The target is ribosome-binding factor A from the Parcubacteria group.

Target sequence: MPSELRREKIENLLREELAKILDRDIEFPGRTIVTVTRVKSSVDGHYANAYVSILGADPAGALAALKKTIYHIQKSVNKKIRIRPVPRIAFKIDAEEFNRERVEKRIAVLKRKGEL

Starting antibody Fv, each chain numbered sequentially: VH: DVQLQESGPSLVKPSQTLSLTCSVTGDSVTSRSWSWIRKFPGNRLEYMGYVEFDGKIYYNPSLKSRISITRDTSKNQYYLDLNSVTTEDTATYYCANLKGIYWGQGTLVTVSA VL: DIVLTQSPATLSVTPGNSVSLSCRASQSVNLLLHWYQQKSHESPRLLIKAASNRMSGIPSRFSGSGSGTDFTLSINSVETEDFGMYFCQQVGRNPDTFGGGTKLEIK

Co-folded model of the target and the binder:
Amino acid sequence: MPSELRREKIENLLREELAKILDRDIEFPGRTIVTVTRVKSSVDGHYANAYVSILGADPAGALAALKKTIYHIQKSVNKKIRIRPVPRIAFKIDAEEFNRERVEKRIAVLKRKGEL
Amino acid sequence: DVQLQESGPSLVKPSQTLSLTCSVTGDSVTSRSWSWIRKFPGNRLEYMGYVEFDGKIYYNPSLKSRISITRDTSKNQYYLDLNSVTTEDTATYYCANLKGIYWGQGTLVTVSA
Amino acid sequence: DIVLTQSPATLSVTPGNSVSLSCRASQSVNLLLHWYQQKSHESPRLLIKAASNRMSGIPSRFSGSGSGTDFTLSINSVETEDFGMYFCQQVGRNPDTFGGGTKLEIK
């Protein structure tokens, strides 16, 4: 019970810090917007998946930018996070957020065609 | 931390070129995408244009014949030139990164005879 | 160009009450809309990116919603530091455009 609450606090701290790092330090191509939606850490605290939503013209370029800059992102996390162990970060597409975006785009198309 | 500061004249005569400088500290001017935005009297904001980190430039079509955005890596600055100004170009001019996270303080430029 | 219409132009509120600010686009911008705050003598501050994603350091009383053409910025329990101008910006189609702003002022 206390360890699950501690893990949730760590996940929220990581989400907030990763959001700052991405917003402040990482350049994405064009007007592509990347948002950290949630973080899921391992029980032992050594690993964390950071889930992202990607909106805009170049989702593949945004993923490439995250991959290209992972060393910088990890260094910034290591510097900012006081907990130990500091988790190794991996970025994943947030499948739920990605599907929501597709649905919203499809609804917008149908509205323009008068089918909604 | 990244900091931006606008500099340039506060008064420009009609038909002249308005030239502003944005000085960047805390990062290289070629590491980020940068923009110019202006705020007219009456609180109307206009996005003027931007330069991407790789050098690609985008201008608001309403300004395309008059605007130029350039960078100088050695001085770590980027610039706005707006040709053939009129009193309607009177505004507070801001430099900002493309994401809208870092802004300069803004500089008021008045166009008057 | 996409026209963003913000309403109301001025919103008077007593601190502690909640408000909603509207931004309507002339064409769909999907989710590609930002909200900014600008207090007197300050530069704009990005509050919400992509319709609903609150920026780091922005109080949780701010939230954004909407998609397509209708967008809302909500402020629950307005505080005295919240008074100022609020602008929406669309980034879905060139050129980027801003709404005319809503002034939030003390009642």

All the structures and binding effects described here are computed rather than measured.

The first round makes light-chain L32F+G92K, which is predicted to strengthen binding. In CDR-L1, L32 packs against target L55 alone, whereas F32 also reaches I33, plausibly covering more of a hydrophobic patch. Position 92 in CDR-L3 has no stable contact before or after, and light-chain N53 gains a hydrogen bond to target T35. The ring is the likelier contributor, though it is not tested alone. This variant becomes the reference.

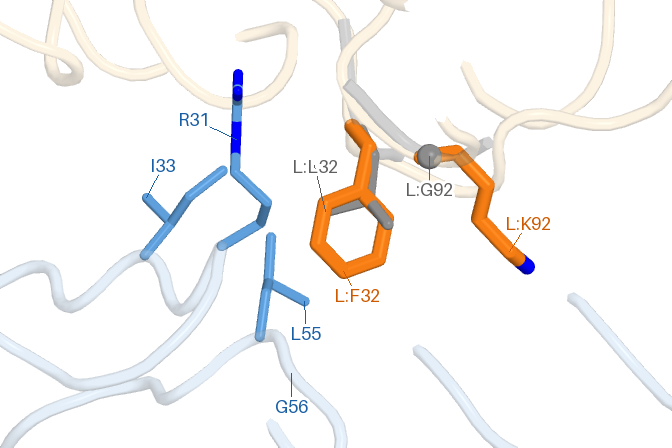
Light-chain L32F+G92K near target R31, I33, L55 and G56, with old side chains gray, new ones orange and target residues blue. Each close-up shows one of several predicted models, with close polar atoms joined by dashes; the discussion ignores those that don't recur across predictions.

The heavy-chain S31R+Y50F variant is expected to bind about as well as the reference. Position 31 in CDR-H1 only grazes the target's acidic D25 and E27 even as arginine, and position 50 in CDR-H2 brushes target R31 with or without its hydroxyl. Neither substitution is kept.

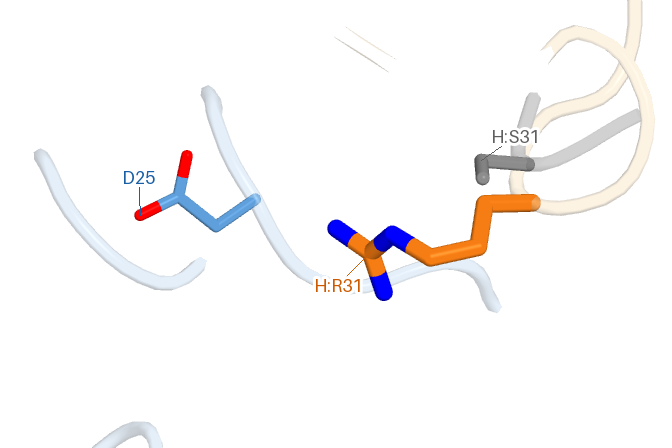
Heavy-chain S31R beside target D25.

With heavy-chain S33D plus light-chain F32L, modelled recognition is poorer. S33 in CDR-H1 hydrogen-bonds to target E27 through both backbone and side chain; aspartate loses these bonds and sets one negative charge beside another. Leucine at light-chain 32 gives up target I33. Either could account for the decline, and the reference stands.

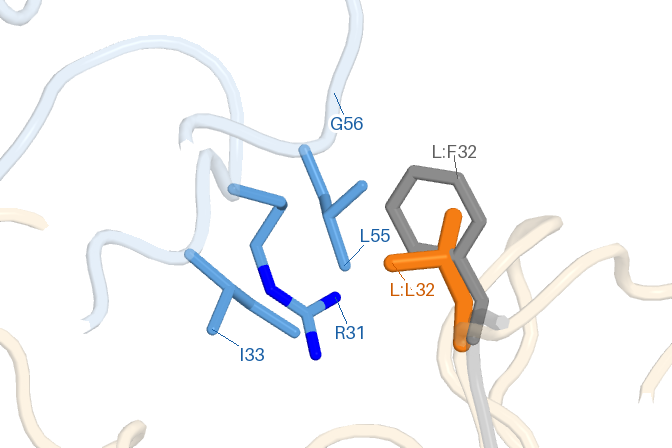
Light-chain F32L with target R31, I33, L55 and G56.

For this binder, heavy-chain F53T+L98Y is predicted to help binding. In CDR-H3, Y98 hydrogen-bonds to target R31, against which leucine merely packs, and light-chain V91 trades its packing on R31 for a backbone hydrogen bond. T53 in CDR-H2 surrenders most of phenylalanine's contact with target E27. Polar partners for the arginine may outweigh that loss. Both substitutions enter the reference.

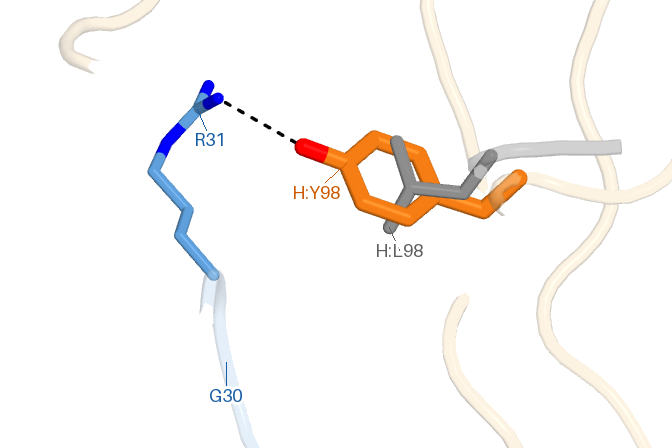
Heavy-chain L98Y with target G30 and R31.

With heavy-chain R32E+S33R, the modelled complex weakens. R32 in CDR-H1 bonds to the backbone of target R24, forms a salt bridge with D25 and packs on E27. Glutamate forfeits all this and brings a like charge near E27. R33 does gain a salt bridge to E27 and a bond to the target's G30 backbone, but apparently these do not compensate. The pair is dropped.

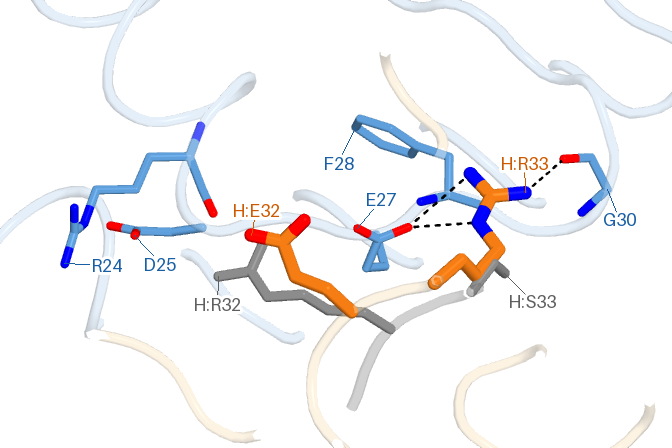
Heavy-chain R32E+S33R with target R24, D25, E27, F28 and G30.

On this prediction, light-chain L31F+K92W would make binding much weaker. Position 31 in CDR-L1 still packs against target L55, and position 92 still only skims target R31. The contacts do not explain so large a decline, although two bulky rings may be hard to accommodate. The reference is unchanged.

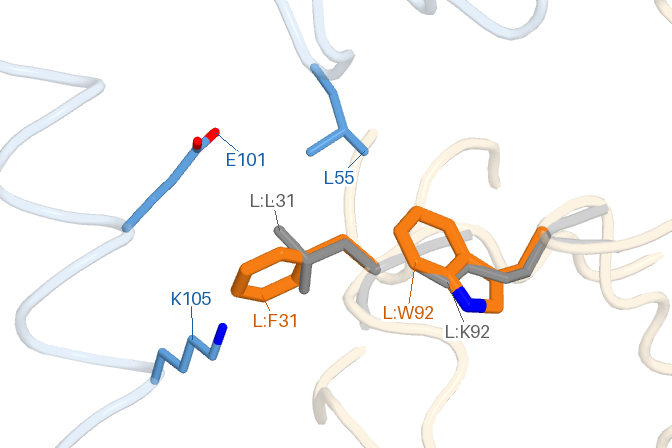
Light-chain L31F+K92W with target L55, E101 and K105, the old binder overlaid on the new pose.

The variant combining heavy-chain S28A and light-chain N53V is predicted to bind more strongly. Position 28 in CDR-H1 has no lasting target contact in either form. In CDR-L2, V53 loses asparagine's hydrogen bond to target T35 but retains the packing. Valine may suit the threonine's methyl group, and it costs less to remove from water. Both substitutions are carried forward.

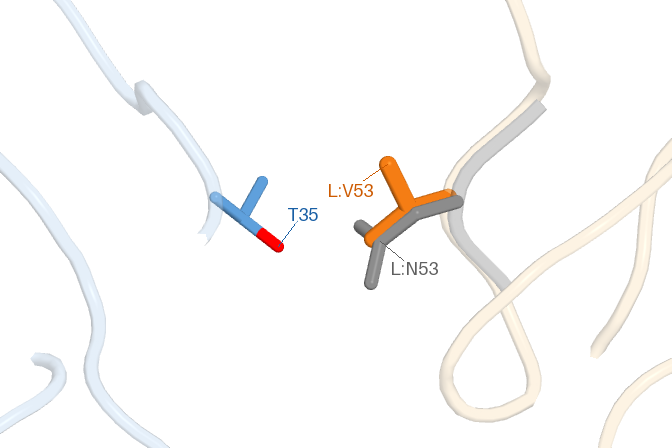
Light-chain N53V beside target T35.

In the light-chain K49M+V53D variant, computed recognition is far poorer. K49, a framework residue, forms a salt bridge with target D23, bonds to the V34 backbone and packs on I33. Methionine preserves only the packing, which suggests that the charged tip matters. D53 remains against target T35, where a carboxylate may be costly to bury, and heavy-chain Y102 loses target R24. Neither substitution is retained.

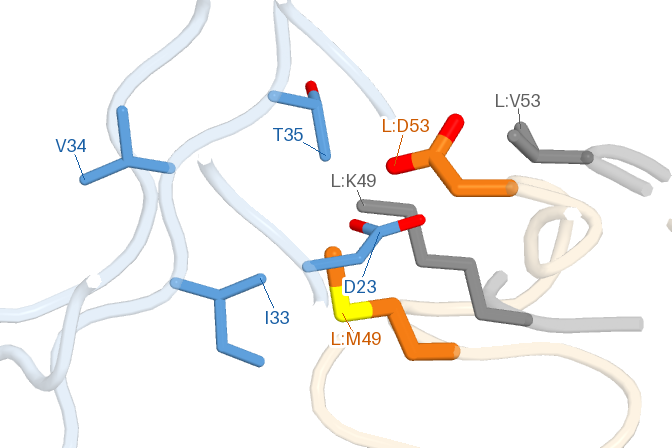
Light-chain K49M+V53D with target D23, I33, V34 and T35.

Light-chain V53N+N94D is expected to hinder binding. N53 recovers its hydrogen bond to target T35, and position 94 in CDR-L3 goes from a glancing contact to a salt bridge with target R31. These gains do not account for the result, though new polar bonds need not repay the loss of bound water. The reference stays.

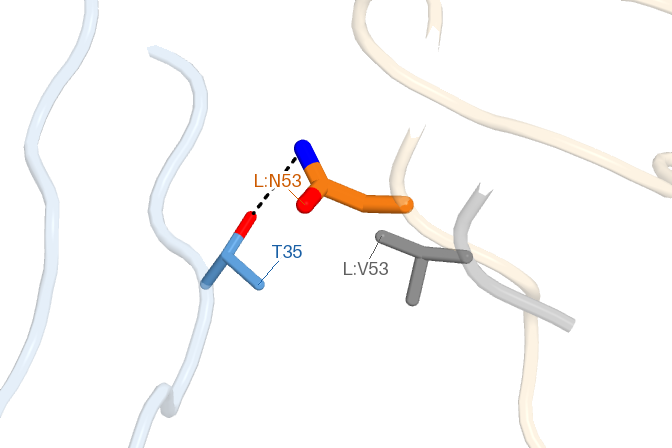
Light-chain V53N beside target T35.

With heavy-chain K99N plus light-chain F32D, the predicted complex weakens sharply. K99 in CDR-H3 bonds to the backbone of target L22, D23 and I26, where carbonyls near a helix end suit a positive charge. The shorter asparagine holds no steady contact. D32 meanwhile abandons most of the ring's packing on target I33, L55 and G56. The two losses cannot be separated, and the variant is set aside.

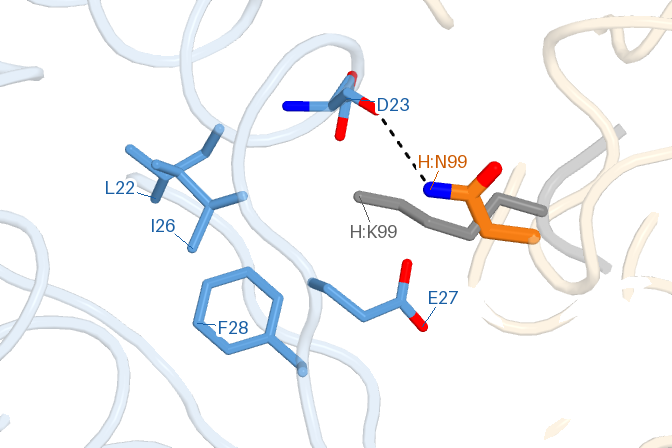
Heavy-chain K99N with target L22, D23, I26, E27 and F28.

Heavy-chain S31N+I101K would, by the prediction, make binding weaker. Position 31 stays marginal to target E27. I101 in CDR-H3 packs against target D23, but lysine scarcely reaches it, despite the opposite charge. Heavy-chain K99 also loses its bond to the D23 backbone, while light-chain S56 gains bonds to that residue. Disturbed packing around D23 is a plausible cause, and the reference holds.

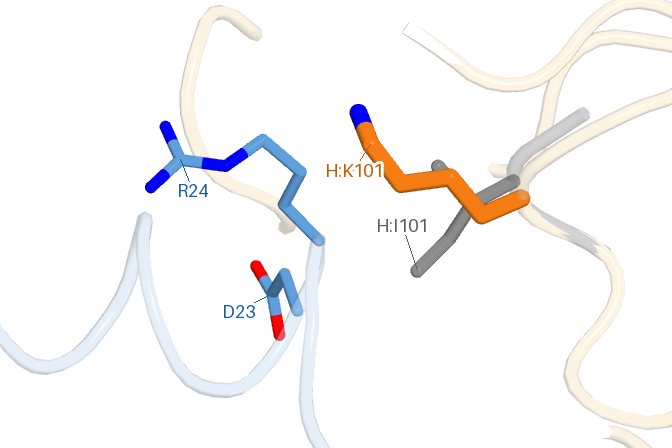
Heavy-chain I101K with target D23 and R24.

All told, the variant with heavy-chain Y50W and light-chain K92T is predicted to bind much as the reference does. W50 packs on target G30, where tyrosine only grazes R31, and position 92 remains peripheral. The added contact brings no evident benefit, and the pair is not adopted.

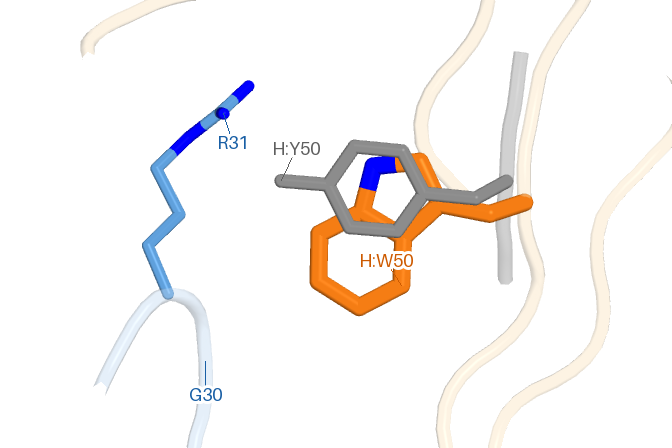
Heavy-chain Y50W with target G30 and R31.

In the light-chain V53T+M55E variant, modelled recognition is much poorer. T53 packs on target T35 as valine does. M55 in CDR-L2 lies against target D23, so glutamate there puts two carboxylates together. Light-chain K49 also loses its hold on target I33 and V34. Repulsion is the likeliest explanation, and the reference is kept.

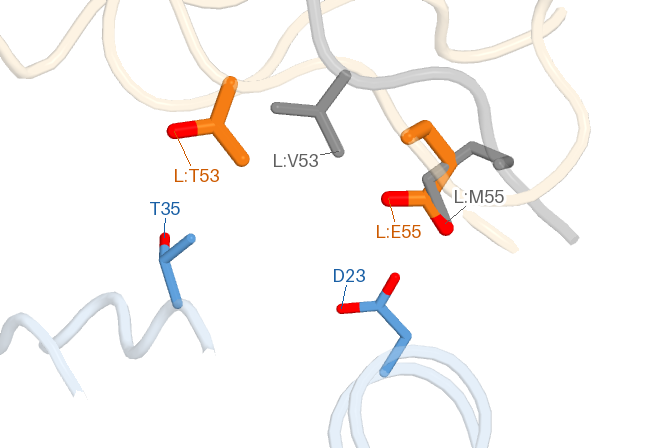
Light-chain V53T+M55E with target D23 and T35.

Light-chain A50R+V91L is computed to hinder binding greatly. A50 in CDR-L2 touches only target I33; arginine adds packing on L55, hydrogen bonds to T35 and S53, and a salt bridge to E101. L91 in CDR-L3 keeps the backbone bond to target R31 and also reaches I33. Yet heavy-chain S33 loses target E27, and light-chain L31 loses L55, suggesting that the added bulk displaces established contacts. Both substitutions are discarded.

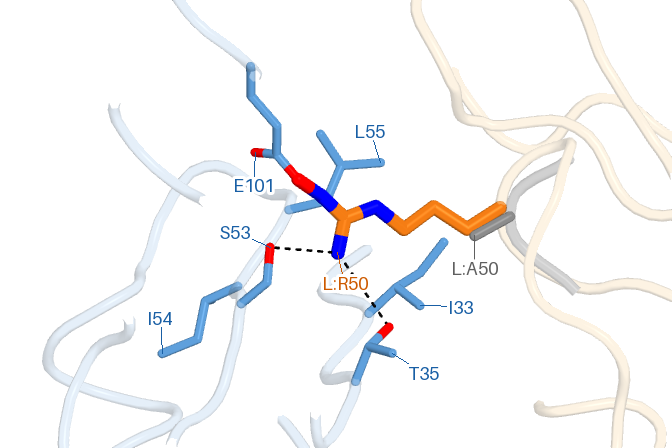
Light-chain A50R with target I33, T35, S53, I54, L55 and E101.

With heavy-chain S31T plus light-chain F32K, the complex is expected to weaken. T31 is as marginal to target E27 as serine is. K32 retains target L55 but not I33 or G56, consistent with a patch that prefers a broad ring. Heavy-chain Y98 and Y102 also lose target R31 and R24, respectively. The reference remains.

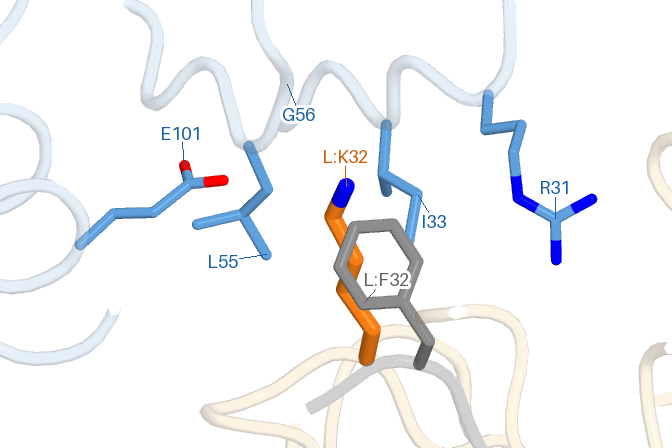
Light-chain F32K with target R31, I33, L55, G56 and E101.

On this prediction, light-chain V53N+K92G would make binding weaker. N53 again hydrogen-bonds to target T35, position 92 still skims target R31, and light-chain N94 gains a bond to that arginine. Both returns to asparagine at 53 thus accompany a decline, which points toward valine without isolating it. The pair is not taken up.

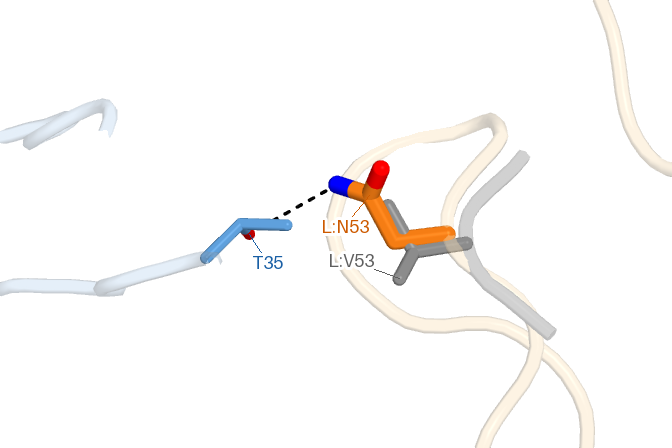
Light-chain V53N against target T35.

The light-chain N30F+K49R variant is predicted to bind more weakly. In CDR-L1, position 30 exchanges a faint contact with target L55 for packing on E101 and E104. R49 keeps the salt bridge to target D23 and bonds to T35, but loses I33 and the V34 backbone. Light-chain A50 loses target I33 too, and heavy-chain Y102 loses R24. Charge alone seems insufficient at 49, and the reference stands.

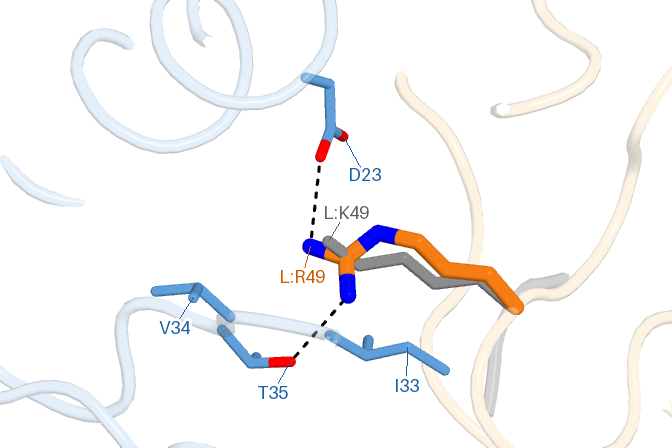
Light-chain K49R with target D23, I33, V34 and T35.

The best design overall is therefore the reference from the seventh round, carrying heavy-chain S28A+F53T+L98Y and light-chain L32F+N53V+G92K. Its modelled interface is confident, and its predicted binding is far better than that of the starting antibody.

Final sequence: VH: DVQLQESGPSLVKPSQTLSLTCSVTGDAVTSRSWSWIRKFPGNRLEYMGYVETDGKIYYNPSLKSRISITRDTSKNQYYLDLNSVTTEDTATYYCANYKGIYWGQGTLVTVSA VL: DIVLTQSPATLSVTPGNSVSLSCRASQSVNLFLHWYQQKSHESPRLLIKAASVRMSGIPSRFSGSGSGTDFTLSINSVETEDFGMYFCQQVKRNPDTFGGGTKLEIK

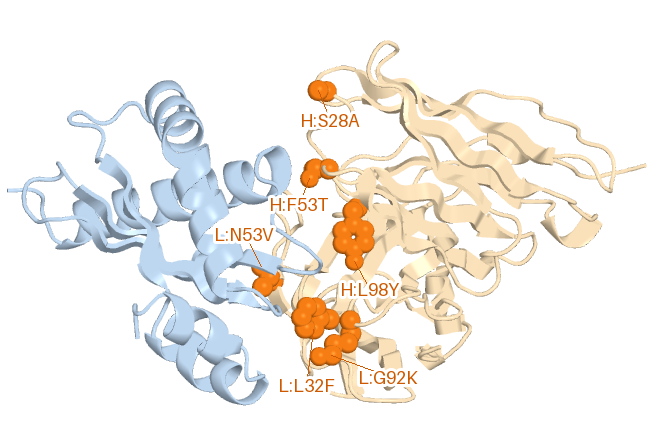
The final complex, with the target pale blue, the binder pale orange and side chains that differ from the start as orange spheres.

Although every substitution is tested in a pair, the predictions favor a consistent chemistry. Around target D23 and the neighboring backbone, they favor lysines at heavy-chain 99 and light-chain 49, with uncharged packing from heavy-chain I101 and light-chain M55. Target R24 to E27 suits heavy-chain R32, S33 and Y102. Target R31 takes hydrogen bonds from heavy-chain Y98 and the light-chain V91 backbone, and a salt bridge from light-chain D96. On the strand surface formed by target I33, T35 and L55, the preference is for nonpolar light-chain residues of fitting size: leucine at 31, phenylalanine at 32, alanine at 50 and valine at 53.

The same predictions argue against acidic side chains near target D23 or E27, charges on the hydrophobic patch, and extra bulk at light-chain 31, 50 or 91. They favor preserving these central contacts over adding bonds at the margins.